The binder covers a strongly basic surface on its target, a predicted nucleic-acid-binding protein from the Terrabacteria group that is implicated in transcription termination. The patch spans arginine-rich strands, neighboring loops and a short helical stretch carrying a histidine.

Target sequence: MKQTKPHLRTCLGCGLETEKRELVRIVRDPDGHVSVDPSGKRSGRGAYVCPKEACFESAIRKSRLGHALRAAVKEEDIERLRIEFEQVAGSDARFGSER

Starting antibody Fv: VH: EVKLEESGGGLVQPGGSMKLSCAASGFKTDEYEMDWVRQSPEKGLEWVAEIFDDGDNVAIHYAESVKGRFTVSRDDSKSSVYLQMNSLRAEDTGIYYCSGQYSDYWGQGTLVTVSA VL: QVVLTQSPGIMSASPGEKVTITCSASSSVSSMYWFQQKPGTSPKLWIYSTSNLASGVPARFRGSGSGTSYSLTISRMEAEDAATYYCQQERGGIFTFGGGTKLEIK

The predicted pose of the binder on its target:
């Protein structure tokens, strides 16, 4: 049986370190478009956030998300991302009982 | 506490090869982007290359001036990033830094001198 | 690819003076980063995402700009601010730095 090293990531919002499958990925794709990535496999720079509204809101303060993605994340992008984030955090079976 | 430490620099003739190492402690090299940046008096700071996780894969980008000659690699079991430099030119001379976590952390640099 | 031109290349300022360093891009970029470097030390991230101060950076520093025109401002120069400042941008996965501005104290 092949051993695999766990892929740990740190929540941009609260600093929790856990396996990346436990976190919601936000990605900037090669064309520069920022979106929530439900699969966790889309090409681009990624940032990881606990599937909690509080962690998402913390991640957008002081341009933390923009810094991690090397992208300008404008107010209109933030509103779109909030909706996408809540949809994934609320409906994805990976994220268990918390919303 | 995050620390980055470069090593492997020295004197090399044009056309030669050299491998630089960046040893990281205090964070995981597969979690955050890692960069190589060099500095010379003539050109100032110059970005060389980056390596980061791209979904389930690894992405590497190179400055045009080094593409095809330099190769970045990573060994997560040793918490290290490497820069293999081939076909070296006089203009590759400089102090080579590694930086990590979106440029938040930098090593002290290692000097590479390419001279006939 | 994107060329960043810093102005001035070198300048002096007395304590208390307002300092403005500019960074002009050859084509539009989405944000600008600034680094401070003192002789014999590694660069330090100073301002990220155009206007956010990195940890430990004094409040007298300010970053601003958009498109092709960006600046770093010091409201009141202090001796410890004497350093070389570099701007940096990323586009298409390629990073470029400006040529640097050496700021000296009078």
């Amino acid at each position: 049986m092949k051993q695999t090293k766990p892929h740990l990531r740190t929540c941009l919002g609260c600093g929790l370190e856990t396996e990346k499958r436990e976190l919601v990925r936000i990605v900037r794709d090669p064309d520069g478009h920022v979106s929530v990535d439900p699969s966790g496999k889309r090409s681009g720079r990624g940032a990881y956030v606990c599937p909690k509204e509080a962690c998402f809101e913390s991640a957008i303060r002081k341009s933390r998300l923009g810094h991690a993605l090397r992208a300008a994340v404008k107010e209109e992008d933030i509103e779109r991302l909030r909706i996408e984030f809540e949809q994934v955090a609320g409906s994805d079976a990976r994220f268990g009982s918390e919303r | 506490e995050v620390k980055l430490e470069e090593s492997g620099g020295g004197l090399v003739q044009p056309g030669g090869s050299m491998k630089l190492s960046c040893a990281a402690s205090g964070f995981k090299t597969d979690e955050y982007e890692m960069d190589w940046v060099r500095q010379s008096p003539e050109k100032g700071l110059e970005w060389v290359a980056e390596i980061f996780d791209d979904g389930d894969n690894v992405a590497i980008h190179y400055a045009e001036s080094v593409k095809g000659r330099f190769t970045v690699s990573r060994d997560d079991s040793k918490s290290s990033v490497y820069l293999q430099m081939n076909s070296l030119r006089a203009e590759d001379t400089g102090i080579y830094y590694c930086s990590g976590q979106y440029s938040d952390y930098w090593g002290q640099g290692t000097l590479v001198t390419v001279s006939a | 690819q994107v060329v960043l031109t810093q102005s001035p290349g070198i300048m002096s300022a007395s304590p208390g003076e307002k300092v403005t360093i500019t960074c002009s891009a050859s084509s539009s970029v989405s944000s600008m980063y600034w680094f401070q470097q003192k002789p014999g030390t590694s660069p330090k991230l100073w301002i990220y995402s155009t206007s956010n101060l990195a940890s430990g950076v004094p409040a007298r520093f300010r970053g601003s700009g958009s498109g092709t025109s960006y600046s770093l401002t010091i409201s009141r120069m202090e001796a410890e601010d004497a350093a070389t400042y570099y701007c940096q941008q990323e586009r298409g996965g390629i990073f470029t730095f400006g040529g640097g501005t050496k700021l000296e104290i009078k």

These structures and binding outcomes are all predictions, with no experimental affinity data behind them. Numbering runs sequentially along each chain, not by an antibody scheme. Binder residues are always prefixed VH or VL, and unprefixed residues are the target's. Each design is built on and compared with the working design, meaning the best so far.

## Design 1: VH D54H

VH D54, in CDR-H2, lies against target S43 and hydrogen bonds to the backbone of G44. Modeling suggests that the binder loses affinity upon VH D54H, so the swap is dropped.

Histidine keeps both interactions and also rests on G44, so the contacts don't explain the loss. Removing a negative charge beside such a basic surface may be the cause.

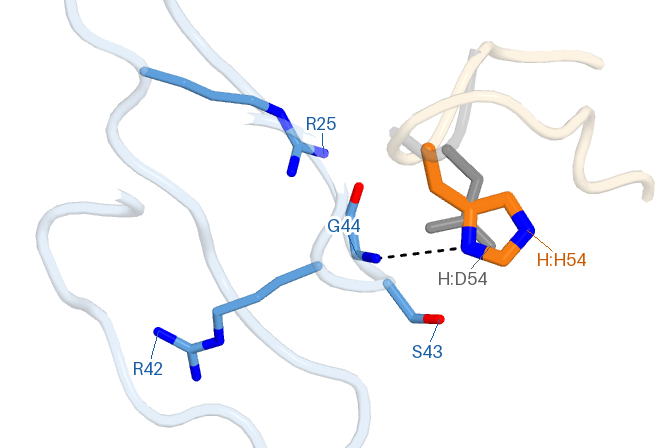
VH D54H near target R25, R42, S43 and G44, with the old side chain gray, the new one orange and target residues blue. Throughout, dashed lines are the polar contacts of just the one model drawn; the text goes by what most predictions agree on, which may be fewer bonds.

## Design 2: VH Y102I and VL Q88L

VH Y102, in CDR-H3, sits against target H67 and A68, while VL Q88, in CDR-L3, only grazes R70. As a result of these swaps, predicted affinity falls sharply, and neither is kept.

The isoleucine leaves H67 and A68 and just brushes R70, and the leucine has no lasting contact. Losing a broad ring against the helix is a plausible cause, though the swaps aren't tested separately.

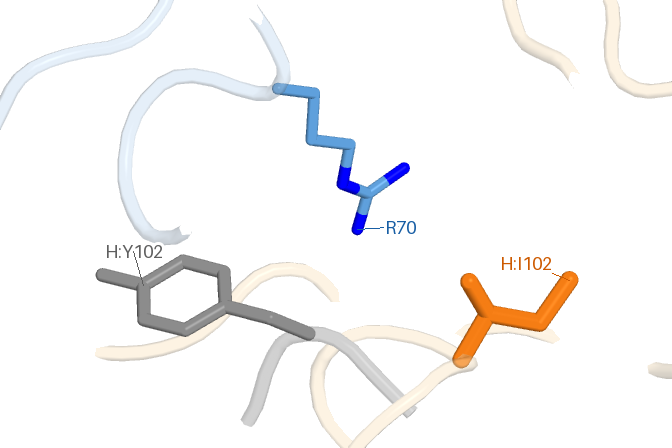
VH Y102I and target R70, with the old binder overlaid on the new pose.

## Design 3: VH K28Q

VH K28, in CDR-H1, lies on target L8 and forms a salt bridge with E17. With VH K28Q, the modeled hold on the target is about the same, and lysine stays.

Glutamine still covers L8 but cannot form the salt bridge. That charge pair apparently adds little, as is common for exposed ones.

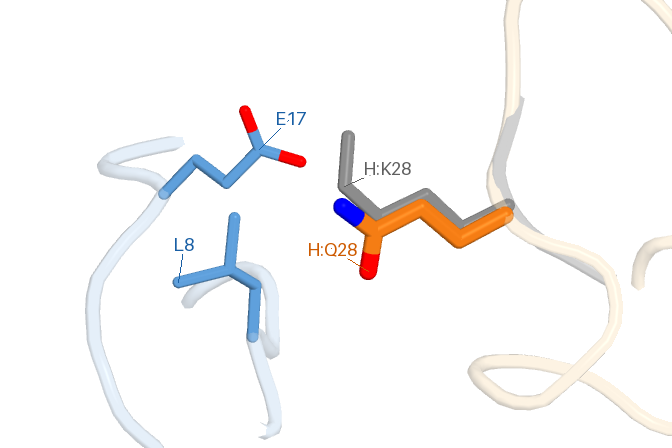
VH K28Q beside target L8 and E17.

## Design 4: VH E50D and VL Y48V

VH E50, in CDR-H2, pairs with target R45. The framework residue VL Y48 leans on H67 and hydrogen bonds to the K62 backbone. Of the working design and this variant, the better predicted binder is by far the working design, which stands.

Aspartate keeps the R45 salt bridge and valine still touches H67, but the K62 bond goes, and VL Y33 loses its grip on H67. Disruption around the histidine looks the likelier cause, although the shorter acid may contribute.

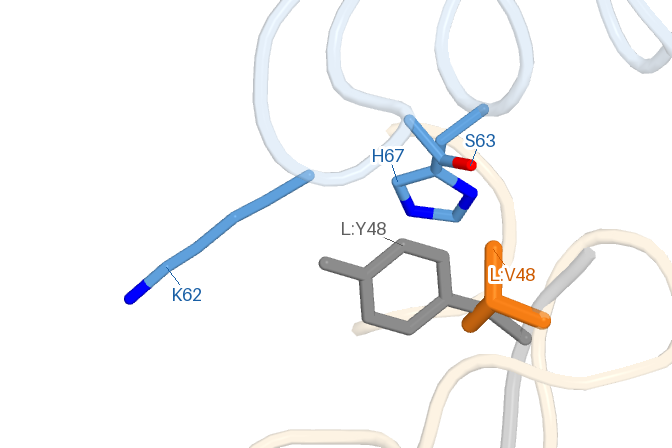
VL Y48V with target K62, S63 and H67.

## Design 5: VH Y32S and VH G55Y

VH Y32, in CDR-H1, skims target T10. VH G55, in CDR-H2, is loosely flanked by K20, R25 and the loop around K41. The binder with both swaps is expected to bind less avidly than the working design, so both are discarded.

The serine makes no consistent contact. The new tyrosine presses on K20, R25, G40 and K41 and bonds to K20 through its backbone, while VH D56 loses its packing on K41. The added contact may not repay straining a glycine turn or removing the ring at VH 32.

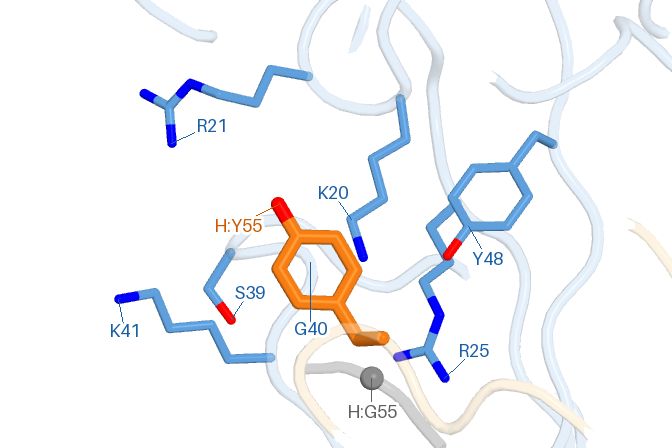
VH G55Y among target K20, R25, G40 and K41.

## Design 6: VH K28R

This swap returns to the lysine that touches target L8 and E17. Taken alone, the VH K28R variant is predicted to bind more tightly than the working design, and it takes over that role.

Arginine keeps both contacts and adds hydrogen bonds to T10 and the L8 backbone. Since glutamine and lysine perform alike here, the gain probably comes from the guanidinium group's reach and hydrogen bonding more than from its charge.

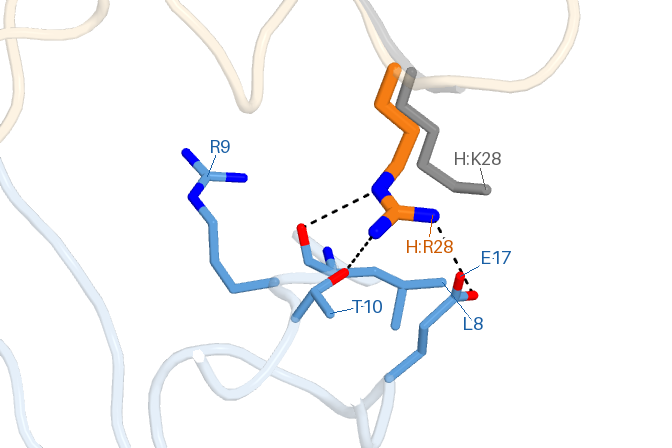
VH K28R with target L8, R9, T10 and E17.

## Design 7: VH E31D

VH E31, in CDR-H1, rests on target R9 and hydrogen bonds to the backbone and side chain of T10. Modeling suggests that the binder roughly retains its affinity upon VH E31D, and glutamate stays.

Aspartate makes the same contacts but sits near the like-charged E17. VH R28 loses its T10 bond, while VH D56 gains a salt bridge with K20, so small changes may cancel.

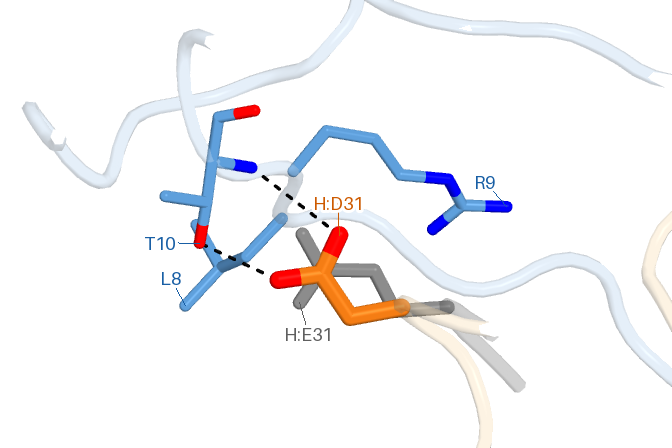
VH E31D next to target L8, R9 and T10.

## Design 8: VH S103W

VH S103, in CDR-H3, hydrogen bonds to target R70. As a result of VH S103W, computed affinity decreases, and the serine is retained.

Tryptophan lies against R70 without that bond, and VH E50 gains a salt bridge to the arginine. Rings often stack well on arginine, but this spot seems better suited to a small polar partner.

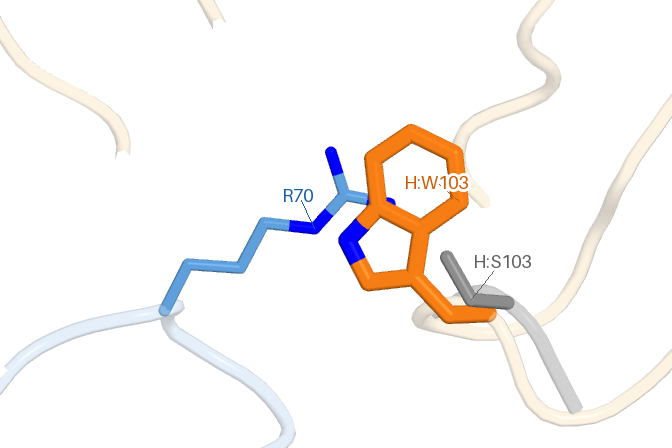
VH S103W beside target R70.

## Design 9: VH D56E

VH D56, in CDR-H2, rests against target K41. With VH D56E, the predicted hold is essentially unchanged, so the swap isn't adopted.

Glutamate touches K41 too. The charge is conserved, and a flexible lysine can probably accommodate either length.

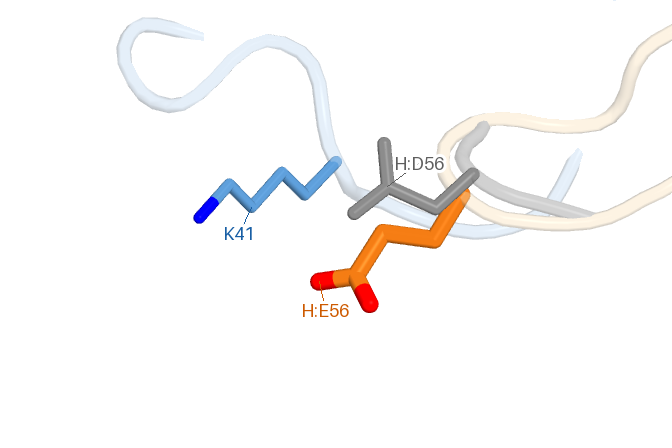
VH D56E beside target K41.

## Design 10: VH R28K and VH D53G

VH R28 contacts target L8, T10 and E17, and VH D53, in CDR-H2, forms a salt bridge with R9. Between this variant and the working design, the working design is predicted to bind much better and remains in place.

Lysine gives up the hydrogen bonds gained in design 6, and glycine has no stable contact. VH D30 and VH D54 now pair with R9, with VH D54 abandoning S43 and G44. Undoing the arginine likely explains part of the loss, and a loosened CDR-H2 may add to it.

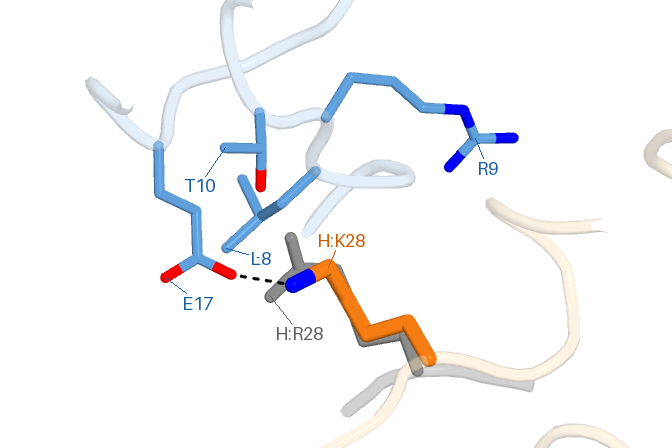
VH R28K with target L8, R9, T10 and E17.

## Design 11: VL S30N

VL S30, in CDR-L1, makes only glancing contact with target A72. The binder with VL S30N is expected to bind about as avidly as the working design, which keeps its serine.

Asparagine is just as peripheral, so there is probably little to gain or lose.

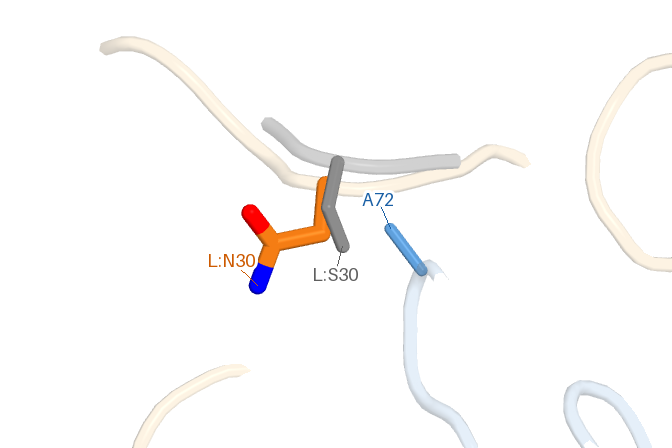
VL S30N near target A72.

## Design 12: VH F52R

VH F52, in CDR-H2, lies against target R45. On its own, the VH F52R variant is predicted to bind more tightly, and it becomes the working design.

Arginine still lies on R45 and adds a hydrogen bond to the G44 backbone. VH D54 gains a bond to S43 and the VH G55 backbone one to K20, though VH Y102 slips off H67. Arginines can stack despite their like charges, and the nearby VH E33 and VH E50 may offset the repulsion.

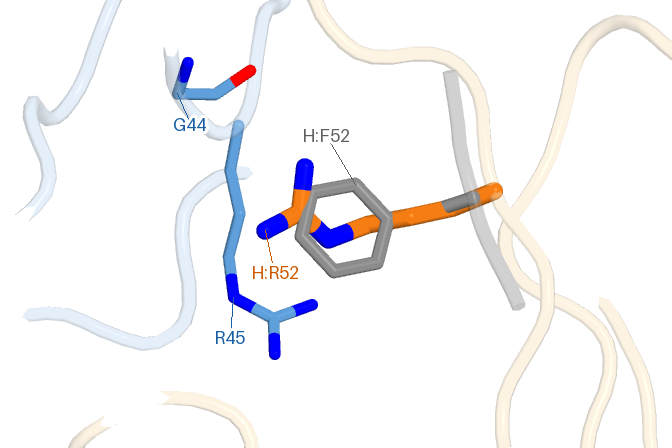
VH F52R with target G44 and R45.

## Design 13: VH D53N and VL S31V

VH D53 pairs with target R9, while VL S31, in CDR-L1, has no regular target contact. Modeling suggests that the binder gains affinity upon these swaps, and both join the working design.

Valine now rests on A72, while asparagine only brushes R9 and G44. The salt bridge disappears, along with hydrogen bonds from VH D30 to R9, VH R52 to G44 and VH G55 to K20. The new nonpolar contact could be the benefit, but neither swap is isolated, and the contacts explain the gain poorly.

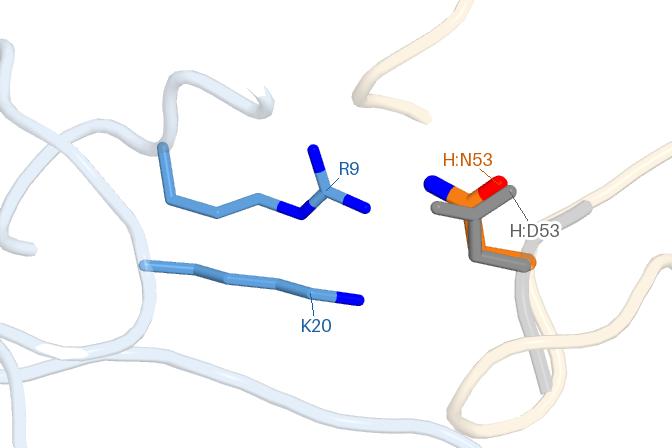
VH D53N near target R9 and K20.

## Design 14: VH D35Y

VH D35, in CDR-H1, hardly reaches target R70. Following VH D35Y, predicted affinity holds about level, and the swap is left out.

Tyrosine only skims R45 and R70. VH E33 loses its salt bridge to R70 while VL Q88 gains a hydrogen bond to it, which may be an even trade.

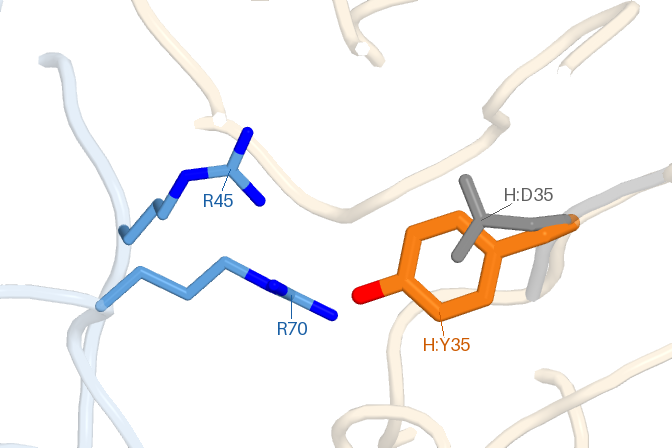
VH D35Y near target R45 and R70.

## Design 15: VH Y102W and VL Y33H

VH Y102 contacts target H67 and A68. VL Y33, in CDR-L1, lies on H67 and hydrogen bonds to its backbone and side chain. With these swaps, the modeled hold loosens, so both tyrosines stay.

Tryptophan keeps its predecessor's contacts, reaches L12 and bonds to the A68 backbone. The new histidine loses target H67 entirely and only grazes R70. That loss plausibly dominates, but tryptophan's own effect is unknown.

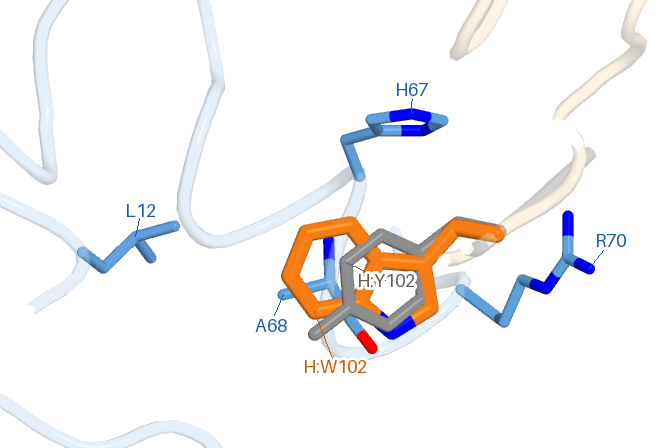
VH Y102W with target L12, H67, A68 and R70.

## Design 16: VL S49R

VL S49, in CDR-L2, lightly touches target S63, G66 and H67. Of the working design and the VL S49R variant, the working design is expected to be much the stronger binder, so it stands.

Arginine pushes against G66 and H67, and the hydrogen bonds from VL Y48 to K62 and VL N52 to S63 break. A bulky cation probably crowds this close-fitting, already positive region.

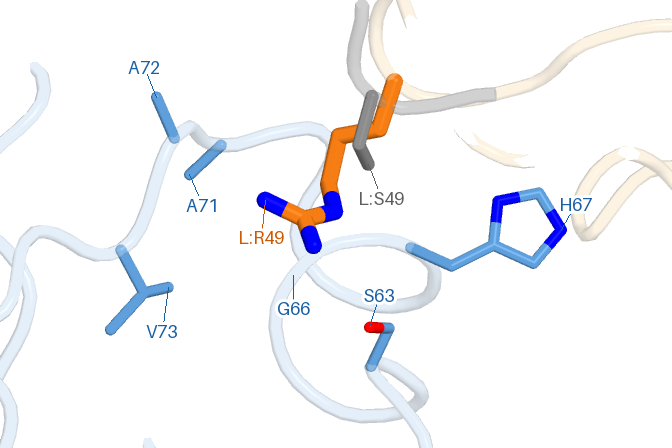
VL S49R with target S63, G66, H67 and A72.

## Design 17: VH E31D

This swap is repeated on the updated working design, where VH E31 lies on target R9 and T10 and hydrogen bonds to T10. The variant is expected to bind about as avidly as the working design, and glutamate is kept.

Aspartate preserves the T10 bonds and R9 contact, packs less on T10 and again sits near E17. Either acid seems able to supply what matters here.

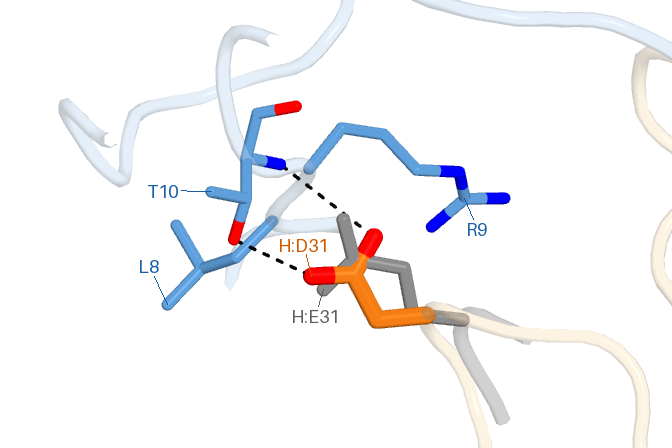
VH E31D beside target L8, R9 and T10.

## What the target wants

The best design overall is design 13, which carries VH K28R, VH F52R, VH D53N and VL S31V. It is predicted to bind far better than the starting Fv, with a confidently modeled interface.

Final sequence: VH: EVKLEESGGGLVQPGGSMKLSCAASGFRTDEYEMDWVRQSPEKGLEWVAEIRNDGDNVAIHYAESVKGRFTVSRDDSKSSVYLQMNSLRAEDTGIYYCSGQYSDYWGQGTLVTVSA VL: QVVLTQSPGIMSASPGEKVTITCSASSSVSVMYWFQQKPGTSPKLWIYSTSNLASGVPARFRGSGSGTSYSLTISRMEAEDAATYYCQQERGGIFTFGGGTKLEIK

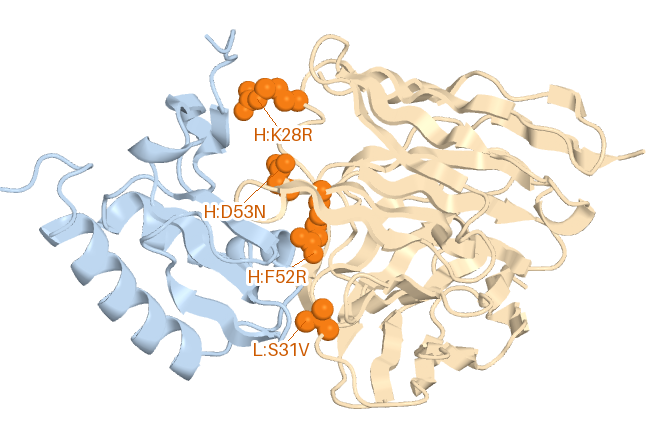
The final complex, with the target pale blue, the binder pale orange and side chains that differ from the start as orange spheres.

Around target H67, the predictions favor keeping the rings of VL Y33, VL Y48 and VH Y102, with VH D104 as a hydrogen-bonding partner and a small residue at VL 49. Every design that replaces one of those tyrosines is predicted to be weaker, though each also carries a second swap.

Target R45 and R70 are met by VH E33, VH E50 and VL E90, with VL F95 lying on R70 and a small polar side chain preferred at VH 103. Aspartate is favored over histidine at VH 54, while either acid serves at VH 31 and VH 56.

Charge matching isn't the whole story, though. The predictions favor arginine at VH 28, where it reaches target L8 and T10, and at VH 52, where it lies along R45. Neutral asparagine at VH 53 is favored in combination with valine at VL 31, which covers A72.

The predictions argue against bulk at VL 49 or VH 103, and against swaps that displace the hydrogen bonds to target K62, S63 and H67, even when the new side chain touches more of the target.